The target was a zinc- or iron-chelating domain-containing protein from Eubacteriales, possibly a single domain of it.

Target sequence: MLKPSEVKKAAKAIEADNIRFRSFLKIHADEEELDKQFLALHNELFAYYDCRKCRNCCKMYKGTFQEDELEKAAGYMNITTDQFKDIFLEFDEREYSYETRHRPCDFLDEDGECKLGDMKPESCKTYPYTNQPERLWSLYSMLNVVEVCPVAFEIFERLKEIYRFKSRQRY

The starting design, a 77-residue minibinder: MPRSEEEEEIYALFMQAYGGLPNAEEYFRILYDYYMYGIPLSEGLAAIIPEEERERIIRDFEDFVEGIRFRRRRLRR

Predicted complex (target, then binder):
């Protein structure tokens, strides 16, 4: 498992292999089998991984809230929805959603915990999406995720072994 | 009308994957208008793309858009 600080450089070093691997999977992988393989690796690798010691995702992305997620987050903070928006969020007209203002995320505490707890948005709960269905149709998006998440990077490398994909680049 | 930076990136990926198809430019325009503006696919794609290929092309297009938007959020913003 790469250290959190090593992931972006490693992913960039093998980026061409990952683009080739996406193309390989689009041709050769069965959709349901790929979902099972992703999920199995997700469960195996996250079982012993402490995300609190990483939080690259919270450091590198702005958290994104849908309109229907604001009330529960604001309630958790004991403030109104309007106060929550005014203090912590900016509206993104292009995606019609609210995003946090800063990197690292204002809700990331010193212990690697989220100040919103279980009321954090769904996009934060499901990141890096490796346990989600329809993985064959999100492989291009996954190339961005493997630059950030050490576990997602490792899952992608393990998939290359399962499919006997021949790497040309090293990290 | 000039393409936005985002549209140009989506266009480049689409043409890399599907540029060899006849009418690839028309396919891109129909998919882009559908995804960005909600313009129905039934008029354009139903007329020119076989049903079995249609779903695959749409799903790949959505993957390109989502991947570019994810990257465009920029880790340094």

The site combined helices and loops, with charged, polar and aromatic side chains on offer. The binder's fourth helix lay across it, running from target Lys26 and Trp137, past Ser141 and Asn144, to Glu95 and Arg103, while its first helix reached target Tyr140. None of these binders was made or assayed, so all structures and binding effects are computed predictions.

## Step 1: R59W and F70M

In helix 4, binder Arg59 formed salt bridges with target Glu31 and Glu134 and leaned on Trp137, while binder Phe70 sat among target Tyr61, Tyr127, Asn144 and Val145. The double mutant ranked lower than the start and was dropped. It could not be placed reliably on the target. Losing the salt bridges may have hurt, but the two mutations were not separated.

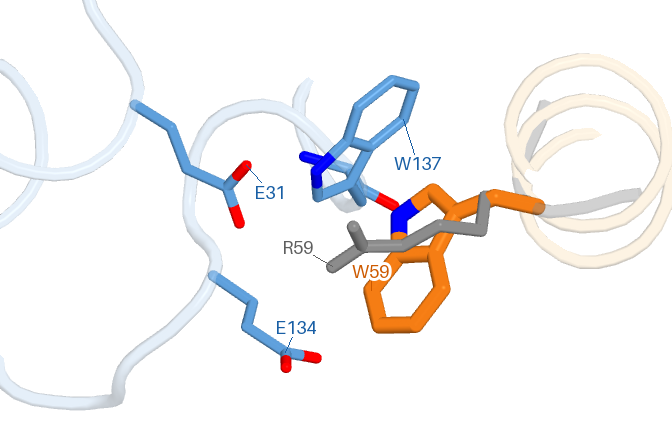
R59W laid onto the earlier pose, with the old side chain gray, the new one orange, and target Glu31, Glu134 and Trp137 blue. Only one of the repeated predictions is pictured each time, with dashes for its possible hydrogen bonds; the text counts only contacts that most of the models share.

## Step 2: R74L

Binder Arg74, late in helix 4, made a backbone hydrogen bond to target Arg103. Predicted affinity rose sharply with leucine, and this variant became the parent sequence. Leu74 settled against target Met60 and Tyr61, a hydrophobic surface that probably suited it better than a charged side chain. Binder Asp63 also gained a backbone hydrogen bond to target Ser141, although the binder's contacts with target Glu31, Tyr127 and Val145 were lost.

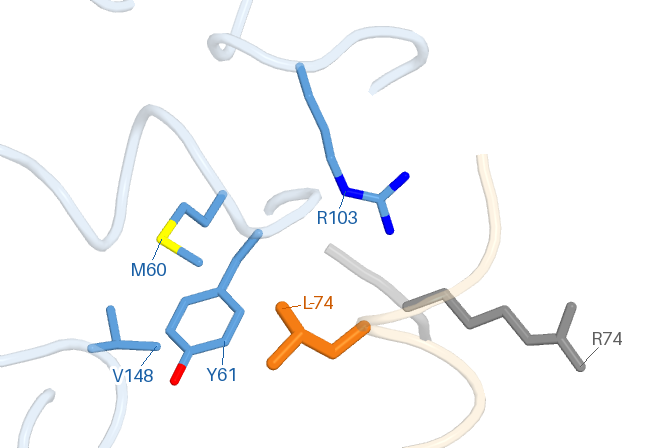
R74L beside target Met60, Tyr61, Arg103 and Val148.

## Step 3: L13Y and G67F

Binder Leu13, in helix 1, rested on target Tyr140, and the backbone of binder Gly67, in helix 4, hydrogen-bonded to target Ser141 and Asn144. The result was a large predicted loss, with no dependable model of the complex. Glycine lets a helix approach closely, so a phenyl ring there may have wedged the surfaces apart, though Tyr13 could also have contributed.

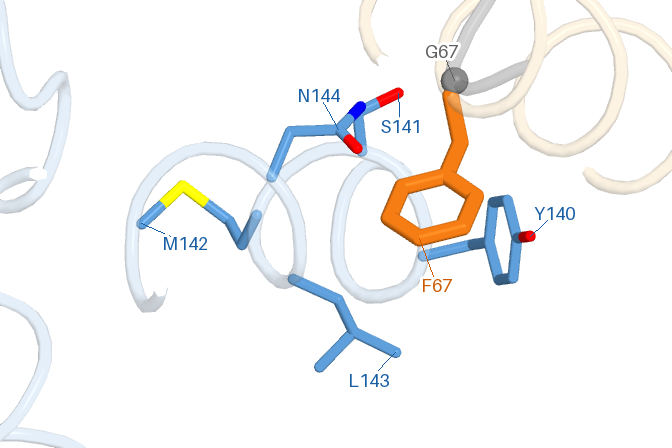
G67F superimposed on the earlier pose, with target residues Tyr140 through Asn144.

## Step 4: R71N and R73Q

In the parent sequence, binder Arg71 paired with target Glu147 while lying near the positive Lys12. Binder Arg73 lay against target Glu95 and made a backbone hydrogen bond to Arg103. Replacing both was computed to be strongly unfavorable. Asn71 only grazed target Asn144 and Glu147, and Gln73 kept just the backbone bond. The shorter, neutral amides apparently could not engage the target's glutamates as the arginines had.

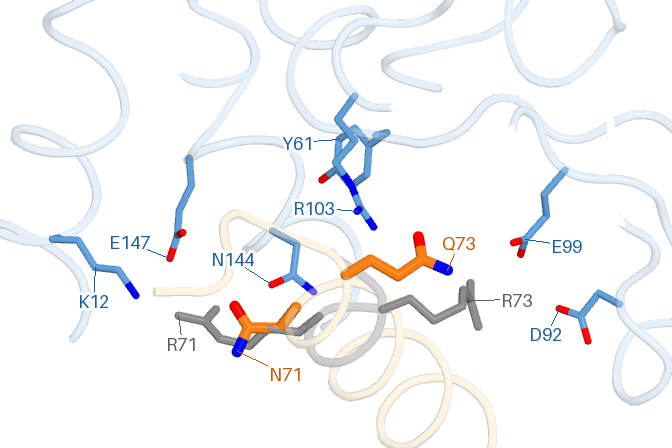
R71N and R73Q amid target residues including Lys12, Arg103, Asn144 and Glu147.

## Step 5: A17F and F70M

Binder Ala17, in helix 1, had no consistent partner, whereas binder Phe70 touched target Tyr61 and Asn144. The pair was predicted to boost binding, and both entered the parent sequence.

Phe17 reached target Ile19, and Met70 fitted against target Tyr61, Ser141 and Asn144. Binder Arg69 and Leu74 picked up target Glu95 and Val148, respectively, while backbone bonds to target Ser141 and the contact of binder Phe64 with target Arg22 disappeared. Covering the hydrophobic Ile19 plausibly helped, as might methionine's flexibility, but neither mutation was tried alone.

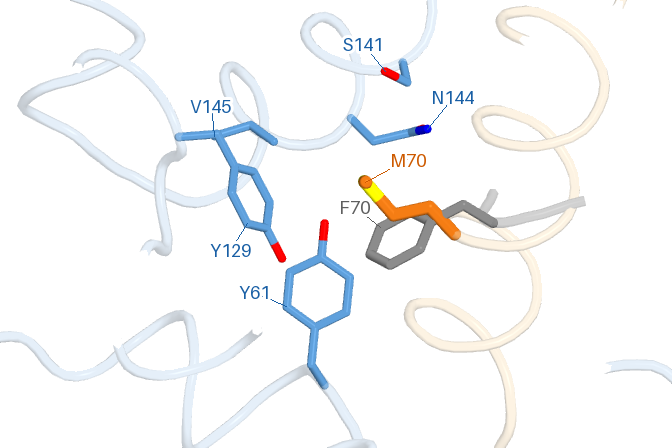
F70M surrounded by target Tyr61, Tyr129, Ser141, Asn144 and Val145.

## Step 6: R69A

Binder Arg69 extended from helix 4 to lie against target Glu95. With alanine, predicted affinity fell steeply, and the binder's position became uncertain. This single mutation suggests that arginine's reach, its positive charge or both mattered beside the loop glutamate.

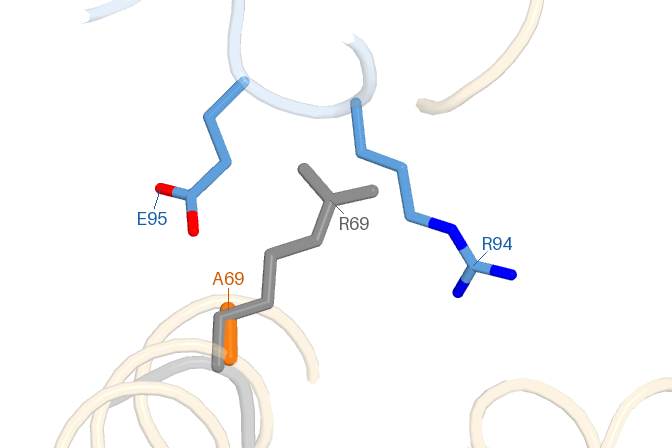
R69A mapped onto the earlier pose, near target Arg94 and Glu95.

## Step 7: L74G

Binder Leu74 now covered target Met60, Tyr61 and Val148. The glycine variant ranked lower. The binder shifted, leaving Gly74 in faint contact with target Lys62, Thr64 and Glu99. New salt bridges, from binder Arg69 and Arg73 to target Glu95 and Asp92 respectively, did not compensate. Uncovering the hydrophobic patch was the likely cost, perhaps compounded by glycine's tendency to loosen helices.

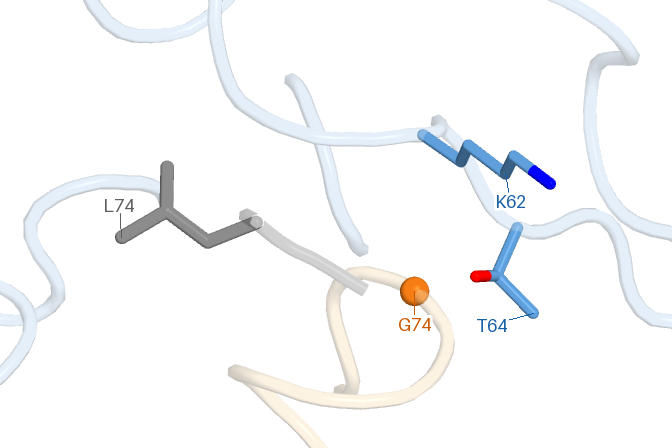
L74G near target Lys62 and Thr64, with the old binder laid onto the new pose.

## Step 8: D60Q and E66D

In helix 4, binder Asp60 formed salt bridges with target Arg22 and Lys26. Binder Glu66 touched target Ser141 and sat near the similarly charged Glu95. Together the mutations were predicted to diminish binding greatly. Gln60 lay against target Lys26 and Trp137 without the ion pairs, Asp66 scarcely reached target Ser141, and binder Leu74 came off target Met60. Removing an acid from between basic residues seems the likeliest cause, although shortening Glu66 may have added to it.

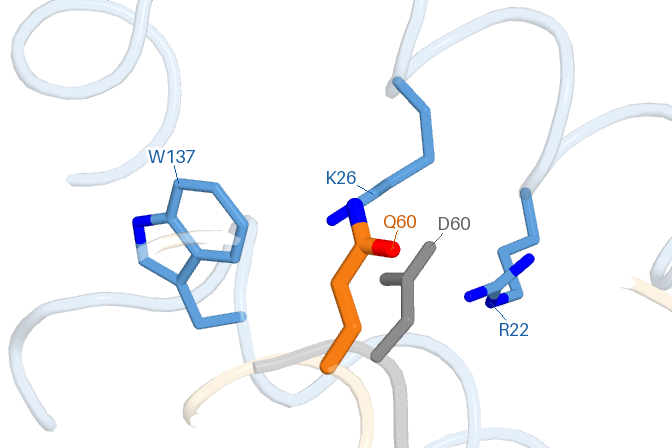
D60Q facing target Arg22, Lys26 and Trp137.

## Step 9: R76Y

Binder Arg76, in the tail beyond helix 4, made no lasting contact. Predicted affinity was essentially unchanged, so the parent sequence stayed. Tyr76 merely brushed target Lys8, as might be expected at the edge of an interface.

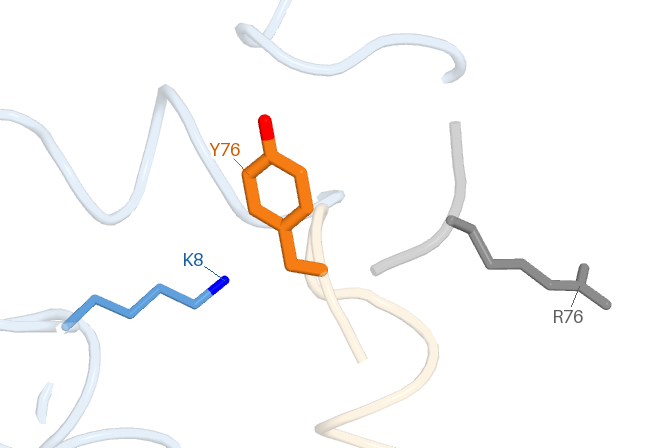
R76Y and target Lys8, with the old binder superimposed on the new pose.

## Step 10: R69Y and M70H

Binder Arg69 contacted target Glu95, and binder Met70 lay on target Tyr61, Ser141 and Asn144. This variant ranked far lower, and no trustworthy binding mode emerged. Given step 6, losing the arginine may have been enough, though a polar histidine might also have fitted poorly in methionine's place.

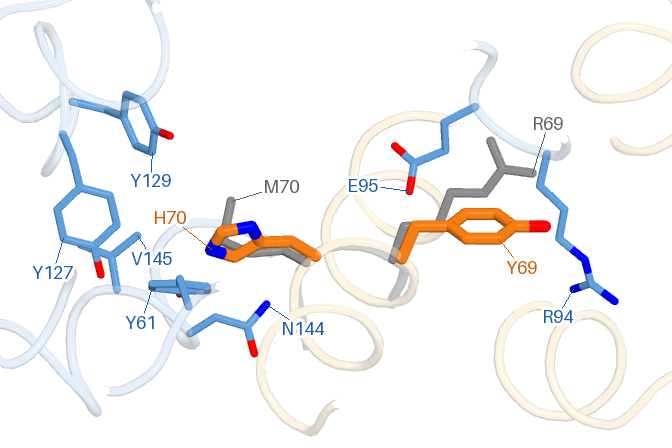
R69Y and M70H on the earlier pose, with target residues including Tyr61, Glu95, Asn144 and Val145.

## Step 11: L13W

Binder Leu13 still rested on target Tyr140. Tryptophan was computed to be unfavorable. Yet Trp13 touched both Ile19 and Tyr140 of the target and hydrogen-bonded to the latter, and the backbone bonds to target Ser141 returned. These added contacts do not explain the loss.

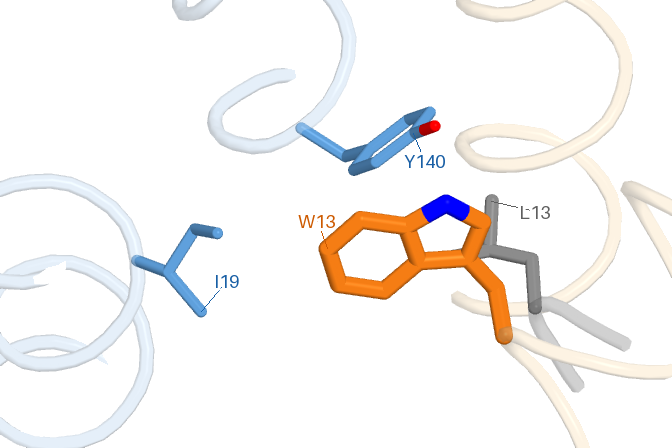
L13W next to target Ile19 and Tyr140.

## Step 12: R56N and D63G

In helix 4, binder Arg56 lay on target Trp137. Binder Asp63 nestled against target Trp137, Ser138 and Tyr140, hydrogen-bonding to the backbone of Leu139, Tyr140 and Ser141 and to the Ser141 side chain. A large predicted loss followed, and the complex could not be modelled with confidence. Aspartate is well suited to capping the free backbone amides at the start of a helix, and Asp63 appeared to do this for the target. Its removal probably dominated, though R56N came with it.

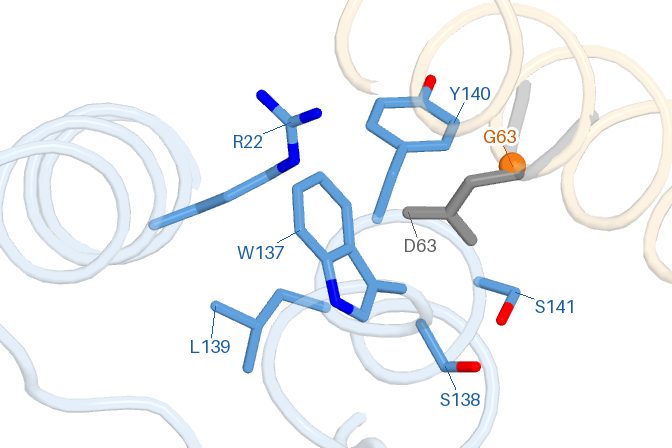
D63G placed on the earlier pose, with target Arg22 and Trp137 through Ser141.

## Step 13: F64R

Binder Phe64, in helix 4, pressed against target Tyr140. Arginine was predicted to diminish binding severely and left the binder without a well-defined placement. Presumably a charged group could not stand in for the ring, either against the tyrosine or within the binder's own fold.

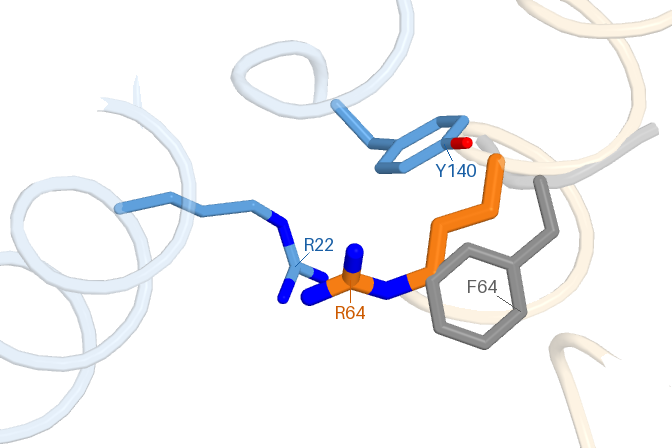
F64R overlaid on the earlier pose, beside target Arg22 and Tyr140.

## Step 14: R56F and L75Q

Binder Arg56 touched target Trp137, while binder Leu75, at the end of helix 4, only skimmed target Lys8 and Arg103. The variant ranked about level with the parent sequence and was not kept. Phe56 lay against target Lys26 and Trp137, and Gln75 hardly met target Arg103. Unless opposing effects cancelled, a ring served about as well as arginine against the tryptophan.

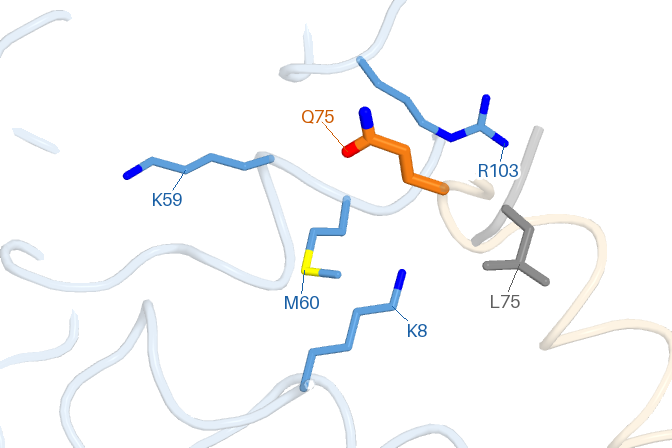
L75Q with target Lys8, Lys59, Met60 and Arg103.

## Step 15: L13V and E55R

Binder Leu13 contacted target Tyr140, and binder Glu55, in helix 4, had no stable partner on the target. Predicted affinity rose, and both mutations were carried forward. Val13 held on to target Tyr140, which binder Phe17 now reached too, while Arg55 remained unengaged. The smaller valine may have made room for Phe17, consistent with the poorer showing of variants with tyrosine or tryptophan here. An indirect effect of the charge reversal at binder position 55 was also possible.

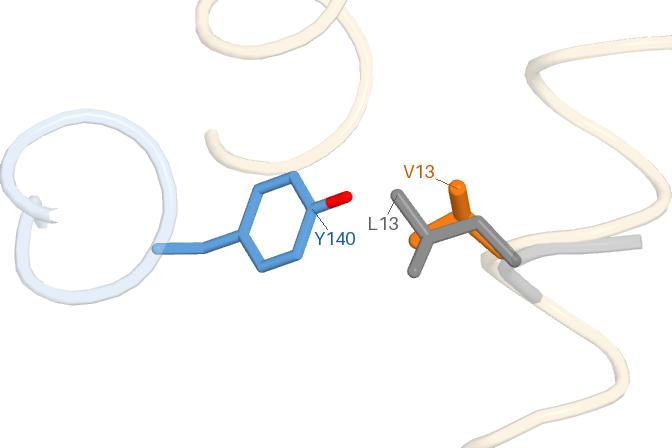
L13V against target Tyr140.

## Step 16: Q16E and L75F

Binder Gln16, in helix 1, lightly touched target Ile19, and binder Leu75 was just within reach of target Arg103. The mutations were computed to be roughly neutral and were set aside. Glu16 lost its contact, whereas Phe75 spread over target Lys8, Met60 and Glu147. Either this peripheral packing was worth little or Q16E offset it.

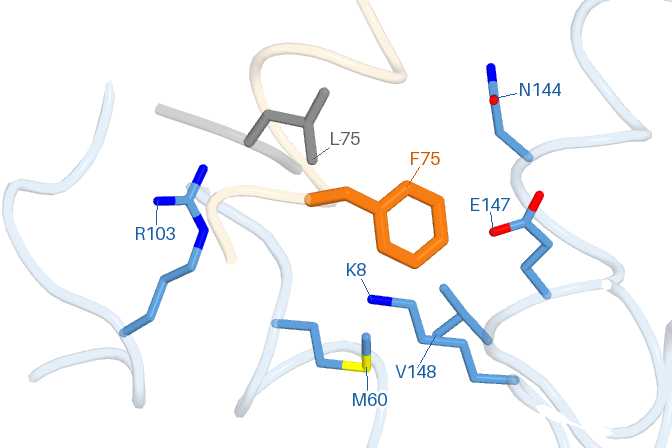
L75F among target Lys8, Met60, Arg103, Asn144, Glu147 and Val148.

## Step 17: R72D and R76Y

Binder Arg72, in helix 4, sat near the positive charge of target Arg94, and binder Arg76 glanced off target Arg103. There was no appreciable predicted gain or loss, and the parent sequence was retained. Asp72 formed a salt bridge with target Arg94, binder Arg69 traded packing for a salt bridge with target Glu95, and Tyr76 had no persistent contact. Surface ion pairs often yield little because water already solvates the charges well, which may have applied here.

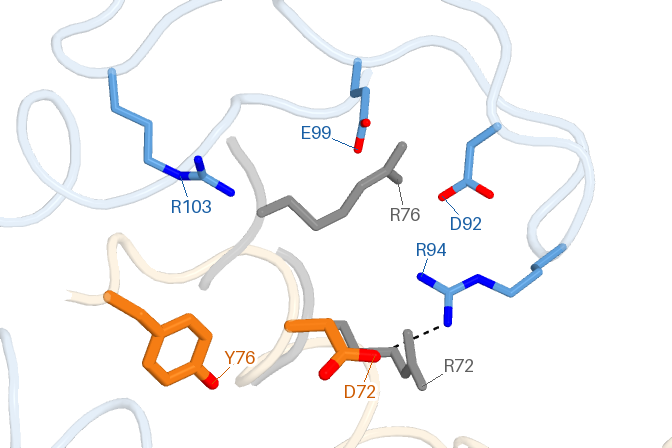
R72D and R76Y with target Asp92, Arg94, Glu99 and Arg103.

## What the predictions favor

The best design came from step 15 and carried L13V, A17F, E55R, F70M and R74L. It ranked far higher than the start, with a confidently predicted interface.

Final sequence: MPRSEEEEEIYAVFMQFYGGLPNAEEYFRILYDYYMYGIPLSEGLAAIIPEEERRRIIRDFEDFVEGIRMRRRLLRR

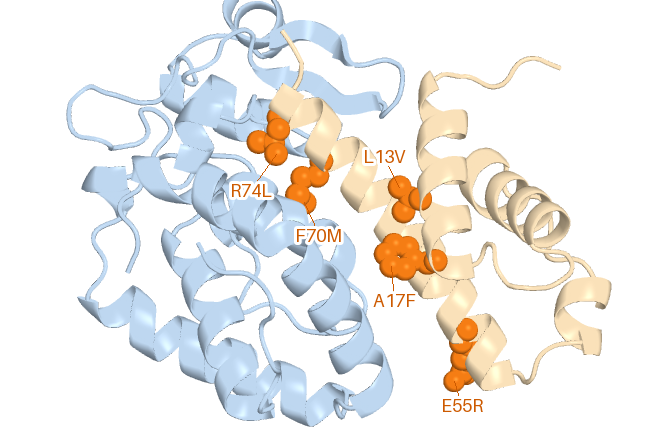
The final complex, with the target pale blue, the binder pale orange and side chains that differ from the start as orange spheres.

The predictions favor an interface carried mainly by helix 4. Single mutations gave the clearest support for binder Leu74 on the hydrophobic patch of target Met60, Tyr61 and Val148, an aromatic Phe64 against target Tyr140, and a long, basic Arg69 beside target Glu95.

Paired mutations suggested keeping binder Asp63 as a helix cap, an acid at 60 for target Arg22 and Lys26, and glycine at 67 where the surfaces meet closely. They also supported arginines at binder positions 59, 71 and 73, and a nonpolar residue such as methionine at 70. On helix 1, the favored arrangement was a compact hydrophobic residue at 13 with phenylalanine at 17, together covering target Ile19 and Tyr140.

The changes to avoid in the binder were bulky rings at 13 or 67, arginine at 64, glycine at 74 and loss of the charged anchors. Mutations at 72, 75 and 76 made little predicted difference, and extra contacts alone were a poor guide to higher predicted affinity.